# Side-chain substitutions in a nanobody against a cation-chloride cotransporter

The target sequence, from a prokaryotic cation-chloride cotransporter protein of Methanococcoides burtonii, was: MLLLTPPLSKEWEEDISRLVQKALQNRIGIVIYAAHPKSGLERHKSINLWIDDKSPEWEISMDLGNMDLAILVGYKLKRKWKASMNLITAVDDEEQKKKAVEYTQTLAELARLPNVNHFALIGSIEGIAHEAPQAALNIFNLSNEPDFELIRRMVELTGSSCLFTIDSGEENALA

The starting nanobody (VHH) was: DVQLQASGGGSVQAGGSLRLSCVASQNLDRFHAMGWYRQVPGSQRERVALINNGGPHYAGSVEGRFTISRDNAKNSIYLQMNNLKPEDSAVYYCRAMTQYDYWGQGTQVTVSS

Modelled complex:
Amino acid sequence: MLLLTPPLSKEWEEDISRLVQKALQNRIGIVIYAAHPKSGLERHKSINLWIDDKSPEWEISMDLGNMDLAILVGYKLKRKWKASMNLITAVDDEEQKKKAVEYTQTLAELARLPNVNHFALIGSIEGIAHEAPQAALNIFNLSNEPDFELIRRMVELTGSSCLFTIDSGEENALA
Amino acid sequence: DVQLQASGGGSVQAGGSLRLSCVASQNLDRFHAMGWYRQVPGSQRERVALINNGGPHYAGSVEGRFTISRDNAKNSIYLQMNNLKPEDSAVYYCRAMTQYDYWGQGTQVTVSS
């Protein structure tokens, strides 16, 4: 696992992206820590773990796509910090809320995340950021290339430090 | 278990003001967020204003004209609506949030030209 911070300027974004691709090619997972300038007051108290859209069926599967590293990092931080944890999904409508909550409940059992809260909120991730519970840390997963505009936007919208994970393909949160 | 009662709607001319109130049956500290939403028939309900531990948040169309506030002693939130426009006409609903959503019954606001 390689721990990075976002580049200070756009000129460095290509360099960081190349470093990320090189690490992934060598089966090294990536964690990008984006600090909020006012973080620290509520440090280690609460964690939001954002769960991918699995619509329309929300079927549970041993293949978590890009979520394994985020869940593993969330698990380790929850235990180490004795933090509360919220599993959060963005959904399209009320019918999808029920499916999403059932999915995250099953996921928490399989990933051994005890005593977590489940939130399914109608809207886009950006649109629901203020409706989600406030947390000291928000954890997101990314596909295979960092989106630095998204990273900066989510720190602003959540008002919190964020972690962004990129799976190497070697991670297994359900083992 | 949670009941929300919204009030304060009515009819005003453009440029006028109204103040909406929402009283909760429980202490506001149990909710991580509360807010006001509005709906015109045939459209989706839209967020107007929200208050959470980070403070107030507003839709762009109402920023500078509307103010959300909270009074924990009265278990109430308010929406002060100034400089009202015809496009502000809607049913306004209050919302309180835990892992569950609680909605008030709504109060009609009508702004005439």

Residues are numbered sequentially along each chain, not by an antibody scheme. The site centred on the target's helical residues Gly127, His130 and Glu131, followed by a loop containing Ala132, Pro133 and Gln134. It also included strand residues Asn117, His118, Phe119 and Leu121, helical Glu94 and Lys97, and a helix end running from Glu156 to Gly159. All structures and outcomes were computed, and none was tested by experiment.

In the starting model, the nanobody's framework residues Tyr37 and Arg47 joined Arg95 of CDR3 in polar contacts with target Glu131. CDR2 lay against target His130, while CDR1 and CDR3 reached the strand.

1. The first mutant combined H57L in CDR2 with Q99A in CDR3. His57 had rested against target His130, and Gln99 had lain across target Asn117 and Phe119, hydrogen bonding to the backbone of His118. Predicted affinity decreased sharply, and the starting design remained the current lead. No reliable binding pose emerged. Losing the polar contact with the strand may have contributed, but the effects of the two substitutions could not be separated.

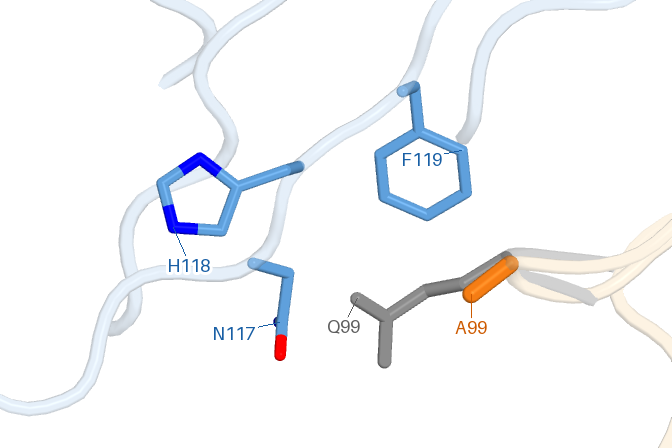
Q99A, overlaid on the earlier pose near target Asn117, His118 and Phe119, with the old side chain in gray, the new one in orange and target residues in blue. Only one of the repeated predictions is pictured each time, with dashes for its possible hydrogen bonds; the discussion ignores those that don't recur across predictions.

2. H57D was paired with D101W. Besides changing the partner of target His130, this replaced a CDR3 aspartate that formed a salt bridge with target Lys97 and sat near the like charge of Glu94. The result was a large decrease in predicted affinity, and the pair was dropped. The nanobody could not be placed with confidence. Trading an ion pair for a bulky indole was one plausible cause, and the new charge at position 57 was another.

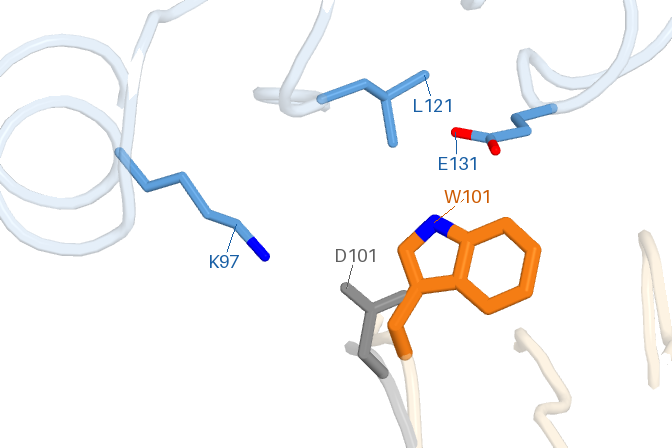
D101W, overlaid on the earlier pose, with target Lys97, Leu121 and Glu131.

3. M34L in CDR1 and G54Q in CDR2 altered residues that had no consistent contact with the target. Predicted affinity increased greatly, and this mutant became the current lead. Leu34 still made no steady contact, while Gln54 only grazed target His130 and the stretch from Glu156 to Gly159. Such light contacts did not explain the gain. Either substitution might have acted through the nanobody's own packing or loop shape.

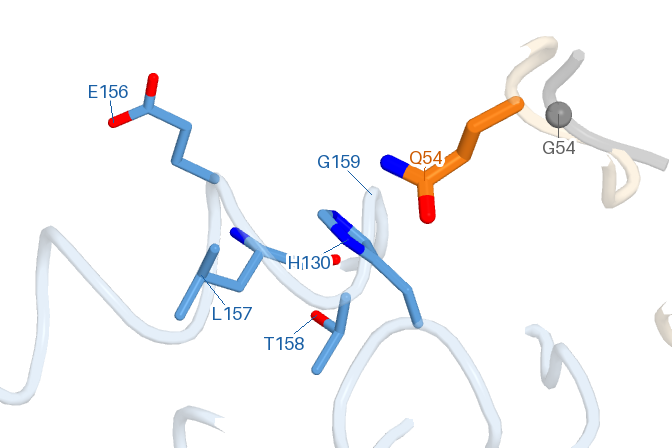
G54Q with target His130 and Glu156 to Gly159.

4. The adjacent CDR2 substitutions N52P and N53R came next. Asn52 had hydrogen bonded to the backbone of target His130, and Asn53 had leaned on target Gln134. A steep decrease in predicted affinity left the current lead unchanged. The model gave no dependable pose. Proline cannot donate a hydrogen bond and restricts the backbone, so it may have disrupted the loop, although the long, charged arginine could also have been responsible.

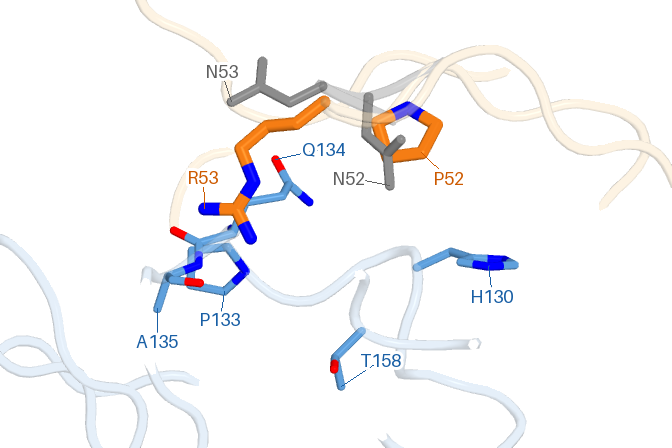
N52P and N53R, overlaid on the earlier pose, with target His130, Pro133, Gln134 and Thr158.

5. Y100D replaced a CDR3 tyrosine that made no persistent contact with the target. Predicted affinity increased, and the substitution was carried forward. Asp100 made no steady contact either, so the interface offered no direct explanation. An effect on the conformation or charge of CDR3 was possible.

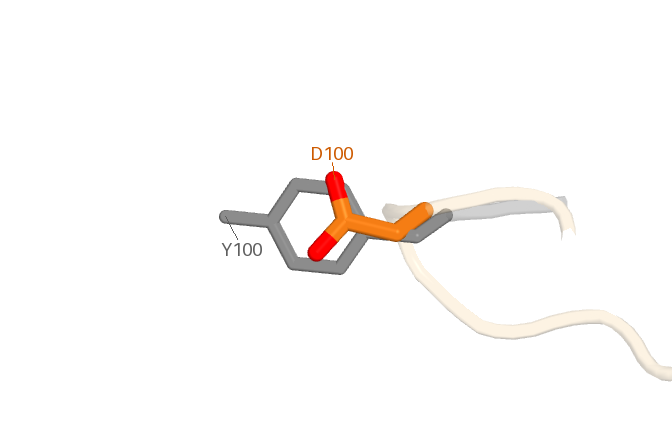
Y100D, with no target residue close enough to be drawn.

6. Q54H exchanged a glutamine that, in the model of the current lead, hydrogen bonded to the backbone of target Leu157. This mutant showed a decrease in predicted affinity, so Gln54 stayed. The histidine lay against target Gln134 and Gly159 and formed hydrogen bonds with Gln134 and the backbone of Thr158. These added contacts did not account for the loss, though a rigid ring may have suited the loop less well than a flexible amide.

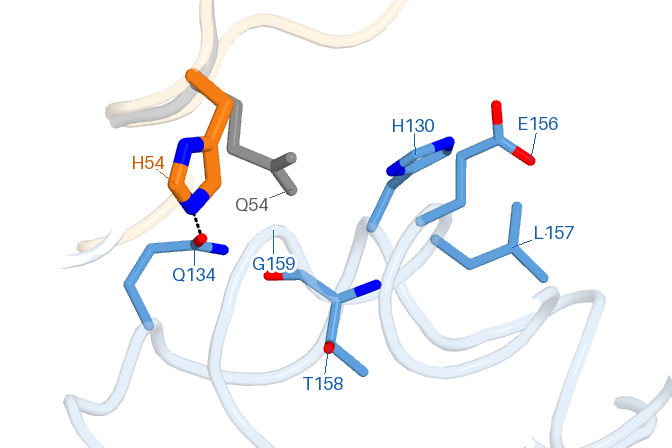
Q54H with target His130, Gln134 and Glu156 to Gly159.

7. N53Y put an aromatic side chain in place of the asparagine touching target Gln134. An increase in predicted affinity made this the current lead. Tyr53 kept the Gln134 contact and also reached target Thr158, resting against it and hydrogen bonding to its backbone. The larger side chain probably helped by spanning the gap between the target's loop and the neighbouring helix end.

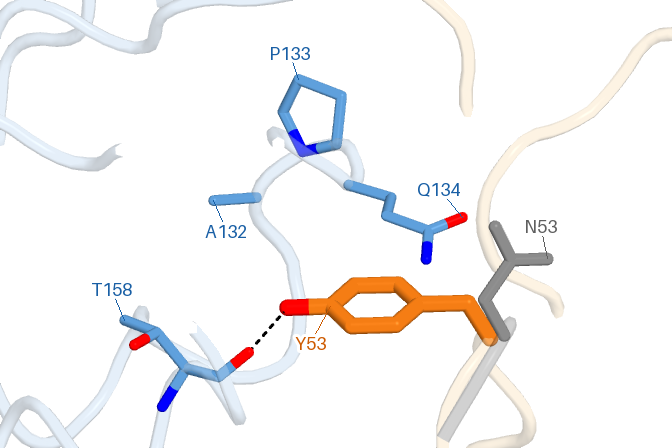
N53Y with target Ala132, Pro133, Gln134 and Thr158.

8. N52G removed the side chain of the asparagine that bonded to the backbone of target His130. Predicted affinity decreased markedly, and Asn52 was retained. Gly52 merely brushed His130. New contacts elsewhere, of Tyr53 with target Pro133 and of Gln54 with the backbone of target Leu157, did not compensate. This single substitution suggested that the asparagine's hydrogen bond mattered, in keeping with mutant 4, although glycine may also have loosened CDR2.

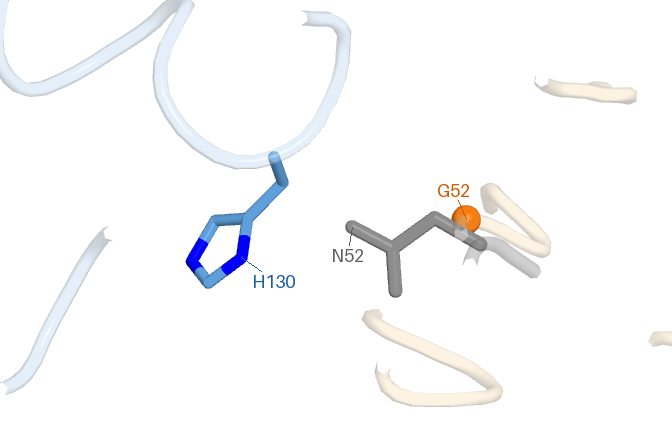
N52G with target His130.

9. Q54N was combined with M97N in CDR3. Gln54 by then only skimmed target His130 and the helix end, whereas Met97 lay against target Glu131. The pair brought a large decrease in predicted affinity and was discarded. Asn54 stayed in marginal contact, and Asn97 hydrogen bonded to the Glu131 backbone. Meanwhile, nanobody His32 lost its own bond to that backbone, and Gln99 came away from target Asn117. Replacing methionine's nonpolar bulk may have unsettled its neighbours, but a contribution from position 54 could not be excluded.

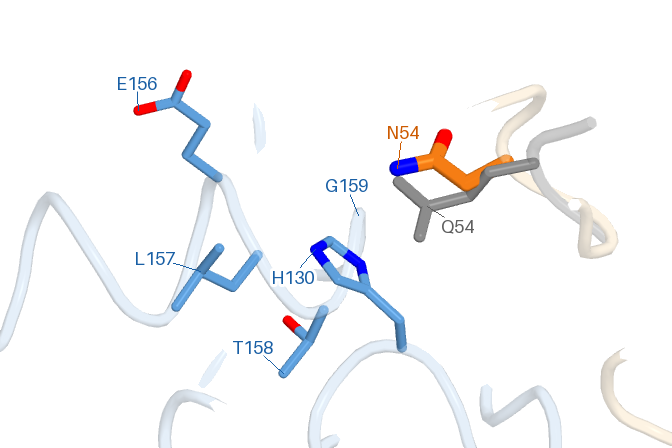
Q54N with target His130 and Glu156 to Gly159.

10. R95W and M97N changed two partners of target Glu131. Met97 had packed against it, and Arg95 had formed a salt bridge with it while lying near the positive charge of target Lys97. Predicted affinity decreased strongly, and neither substitution was kept. Trp95 rested on Glu131 and Asn97 bonded to its backbone, but nanobody His32 lost its hydrogen bond there and Leu50 no longer packed against the glutamate. Gln54 gained a bond to the backbone of target Glu156. The lost ion pair probably outweighed any relief of repulsion, though M97N, shared with mutant 9, was also a candidate.

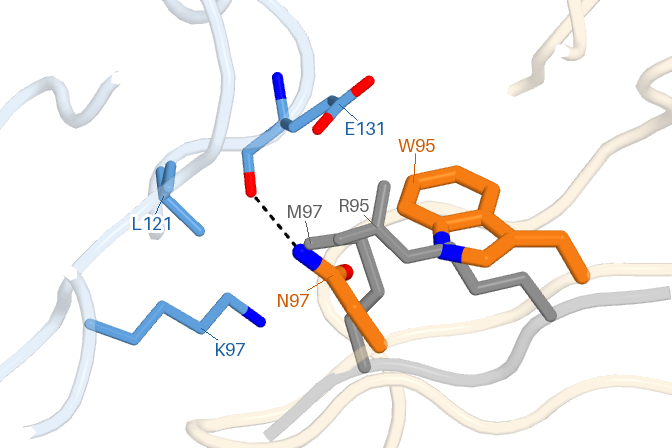
R95W and M97N with target Lys97, Leu121 and Glu131.

11. H32Q altered the CDR1 histidine that sat against target Phe119 and Pro133 and hydrogen bonded to the Glu131 backbone. The decrease in predicted affinity was large, and His32 stayed. Gln32 reproduced these contacts, yet nanobody Leu50 lost its packing with target Glu131, as did Gln99 with target Asn117. The flat imidazole may have held the surrounding interface in a way that a flexible amide could not.

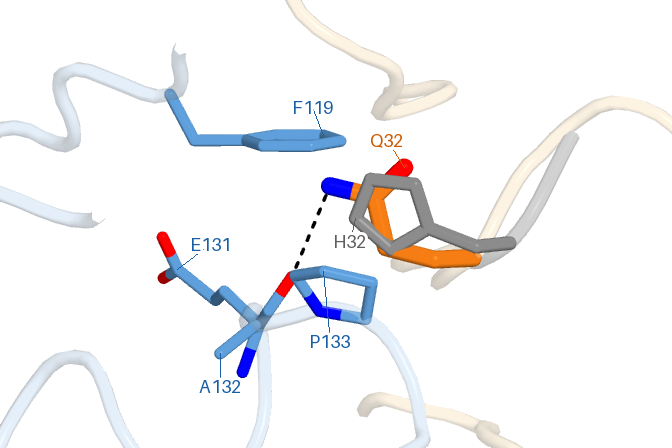
H32Q with target Phe119, Glu131, Ala132 and Pro133.

12. H32W and H57T replaced both interface histidines. His32 had contacted target Phe119, Pro133 and the Glu131 backbone, while His57 now both touched and hydrogen bonded to target His130. Predicted affinity decreased steeply, so the current lead stood. Trp32 kept the histidine's contacts and added target Ala132, but Thr57 scarcely reached His130. Nanobody Gln99 lost its bond to the backbone of target His118, while Gln54 gained one to that of Leu157. The threonine may have been too short, the indole too large, or both.

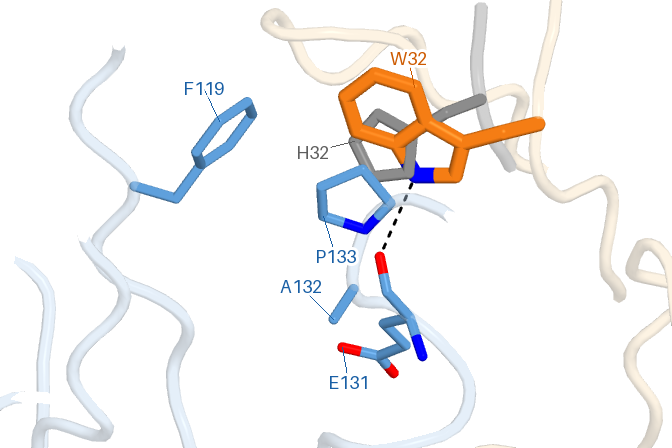
H32W with target Phe119, Glu131, Ala132 and Pro133.

13. D101F removed the carboxylate that paired with target Lys97 and lay near target Glu94. This mutant was set aside after a large decrease in predicted affinity. Phe101 settled against target Lys97 and Leu121, and nanobody Arg47 gained packing with Glu131. Nonpolar contact apparently could not replace the salt bridge, even with the nearby repulsion removed, a reading that also fitted the tryptophan of mutant 2.

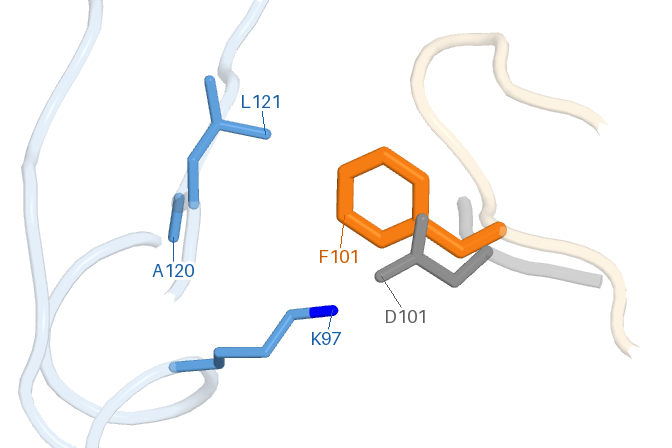
D101F with target Lys97, Ala120 and Leu121.

14. L50R in CDR2 and M97K in CDR3 introduced positive charges where Leu50 had touched target His130 and Glu131, and Met97 had touched Glu131. Predicted affinity decreased greatly, and both original residues were retained. No trustworthy pose was obtained. Since nanobody Arg47 and Arg95 already paired with the glutamate, further cations probably crowded like charges together while sacrificing nonpolar packing.

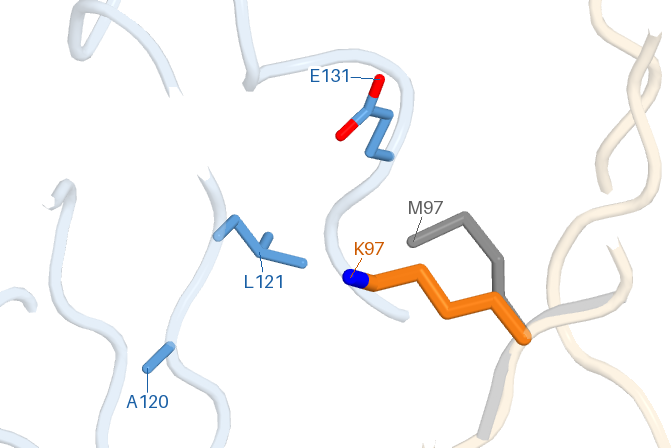
M97K, overlaid on the earlier pose, with target Ala120, Leu121 and Glu131.

15. H32F placed a nonpolar ring where histidine had met target Phe119 and Pro133 and bonded to the Glu131 backbone. A sharp decrease in predicted affinity followed, and the substitution was not adopted. Phe32 lay against target Phe119, Ala132 and Pro133 but made no hydrogen bond. Because glutamine had kept that bond and also fared poorly, the position seemed to require both the shape and the polarity of histidine.

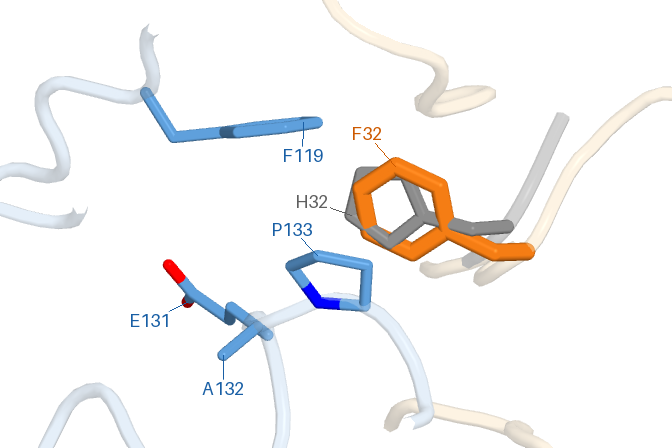
H32F with target Phe119, Glu131, Ala132 and Pro133.

The best design was mutant 7, carrying M34L, N53Y, G54Q and Y100D. Its interface was modelled with confidence, and its predicted affinity was far higher than that of the starting nanobody.

Its sequence was: DVQLQASGGGSVQAGGSLRLSCVASQNLDRFHALGWYRQVPGSQRERVALINYQGPHYAGSVEGRFTISRDNAKNSIYLQMNNLKPEDSAVYYCRAMTQDDYWGQGTQVTVSS

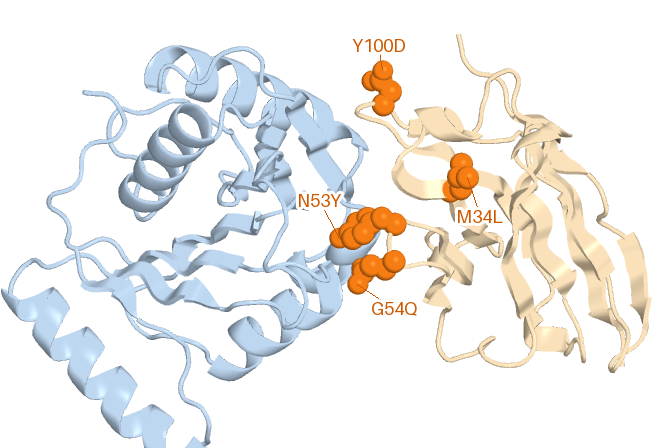
The final complex, with the target in pale blue, the nanobody in pale orange and the side chains that differ from the start as orange spheres.

Overall, the predictions favored a binder that surrounded target Glu131 with salt bridges from Arg47 and Arg95, a hydrogen bond from Tyr37, and nonpolar packing from Leu50 and Met97. Of these, Tyr37 and Arg47 were never varied, and the others were changed only in pairs. Single substitutions gave firmer support to a compact, hydrogen-bonding ring at binder position 32, an asparagine at 52 to meet the backbone of target His130, and a carboxylate at 101 facing target Lys97. Binder His57 against target His130 and Gln99 along the target's strand completed the interface, again on the evidence of paired substitutions.

The predicted gains lay at or beyond the rim: tyrosine at binder position 53, aspartate at 100, and leucine at 34 together with glutamine at 54. The predictions disfavored exchanging salt bridges for aromatic bulk, adding more positive charge around target Glu131, and placing glycine, or possibly proline, at binder position 52. New contacts alone were a poor guide to predicted affinity, especially when established ones were lost in exchange.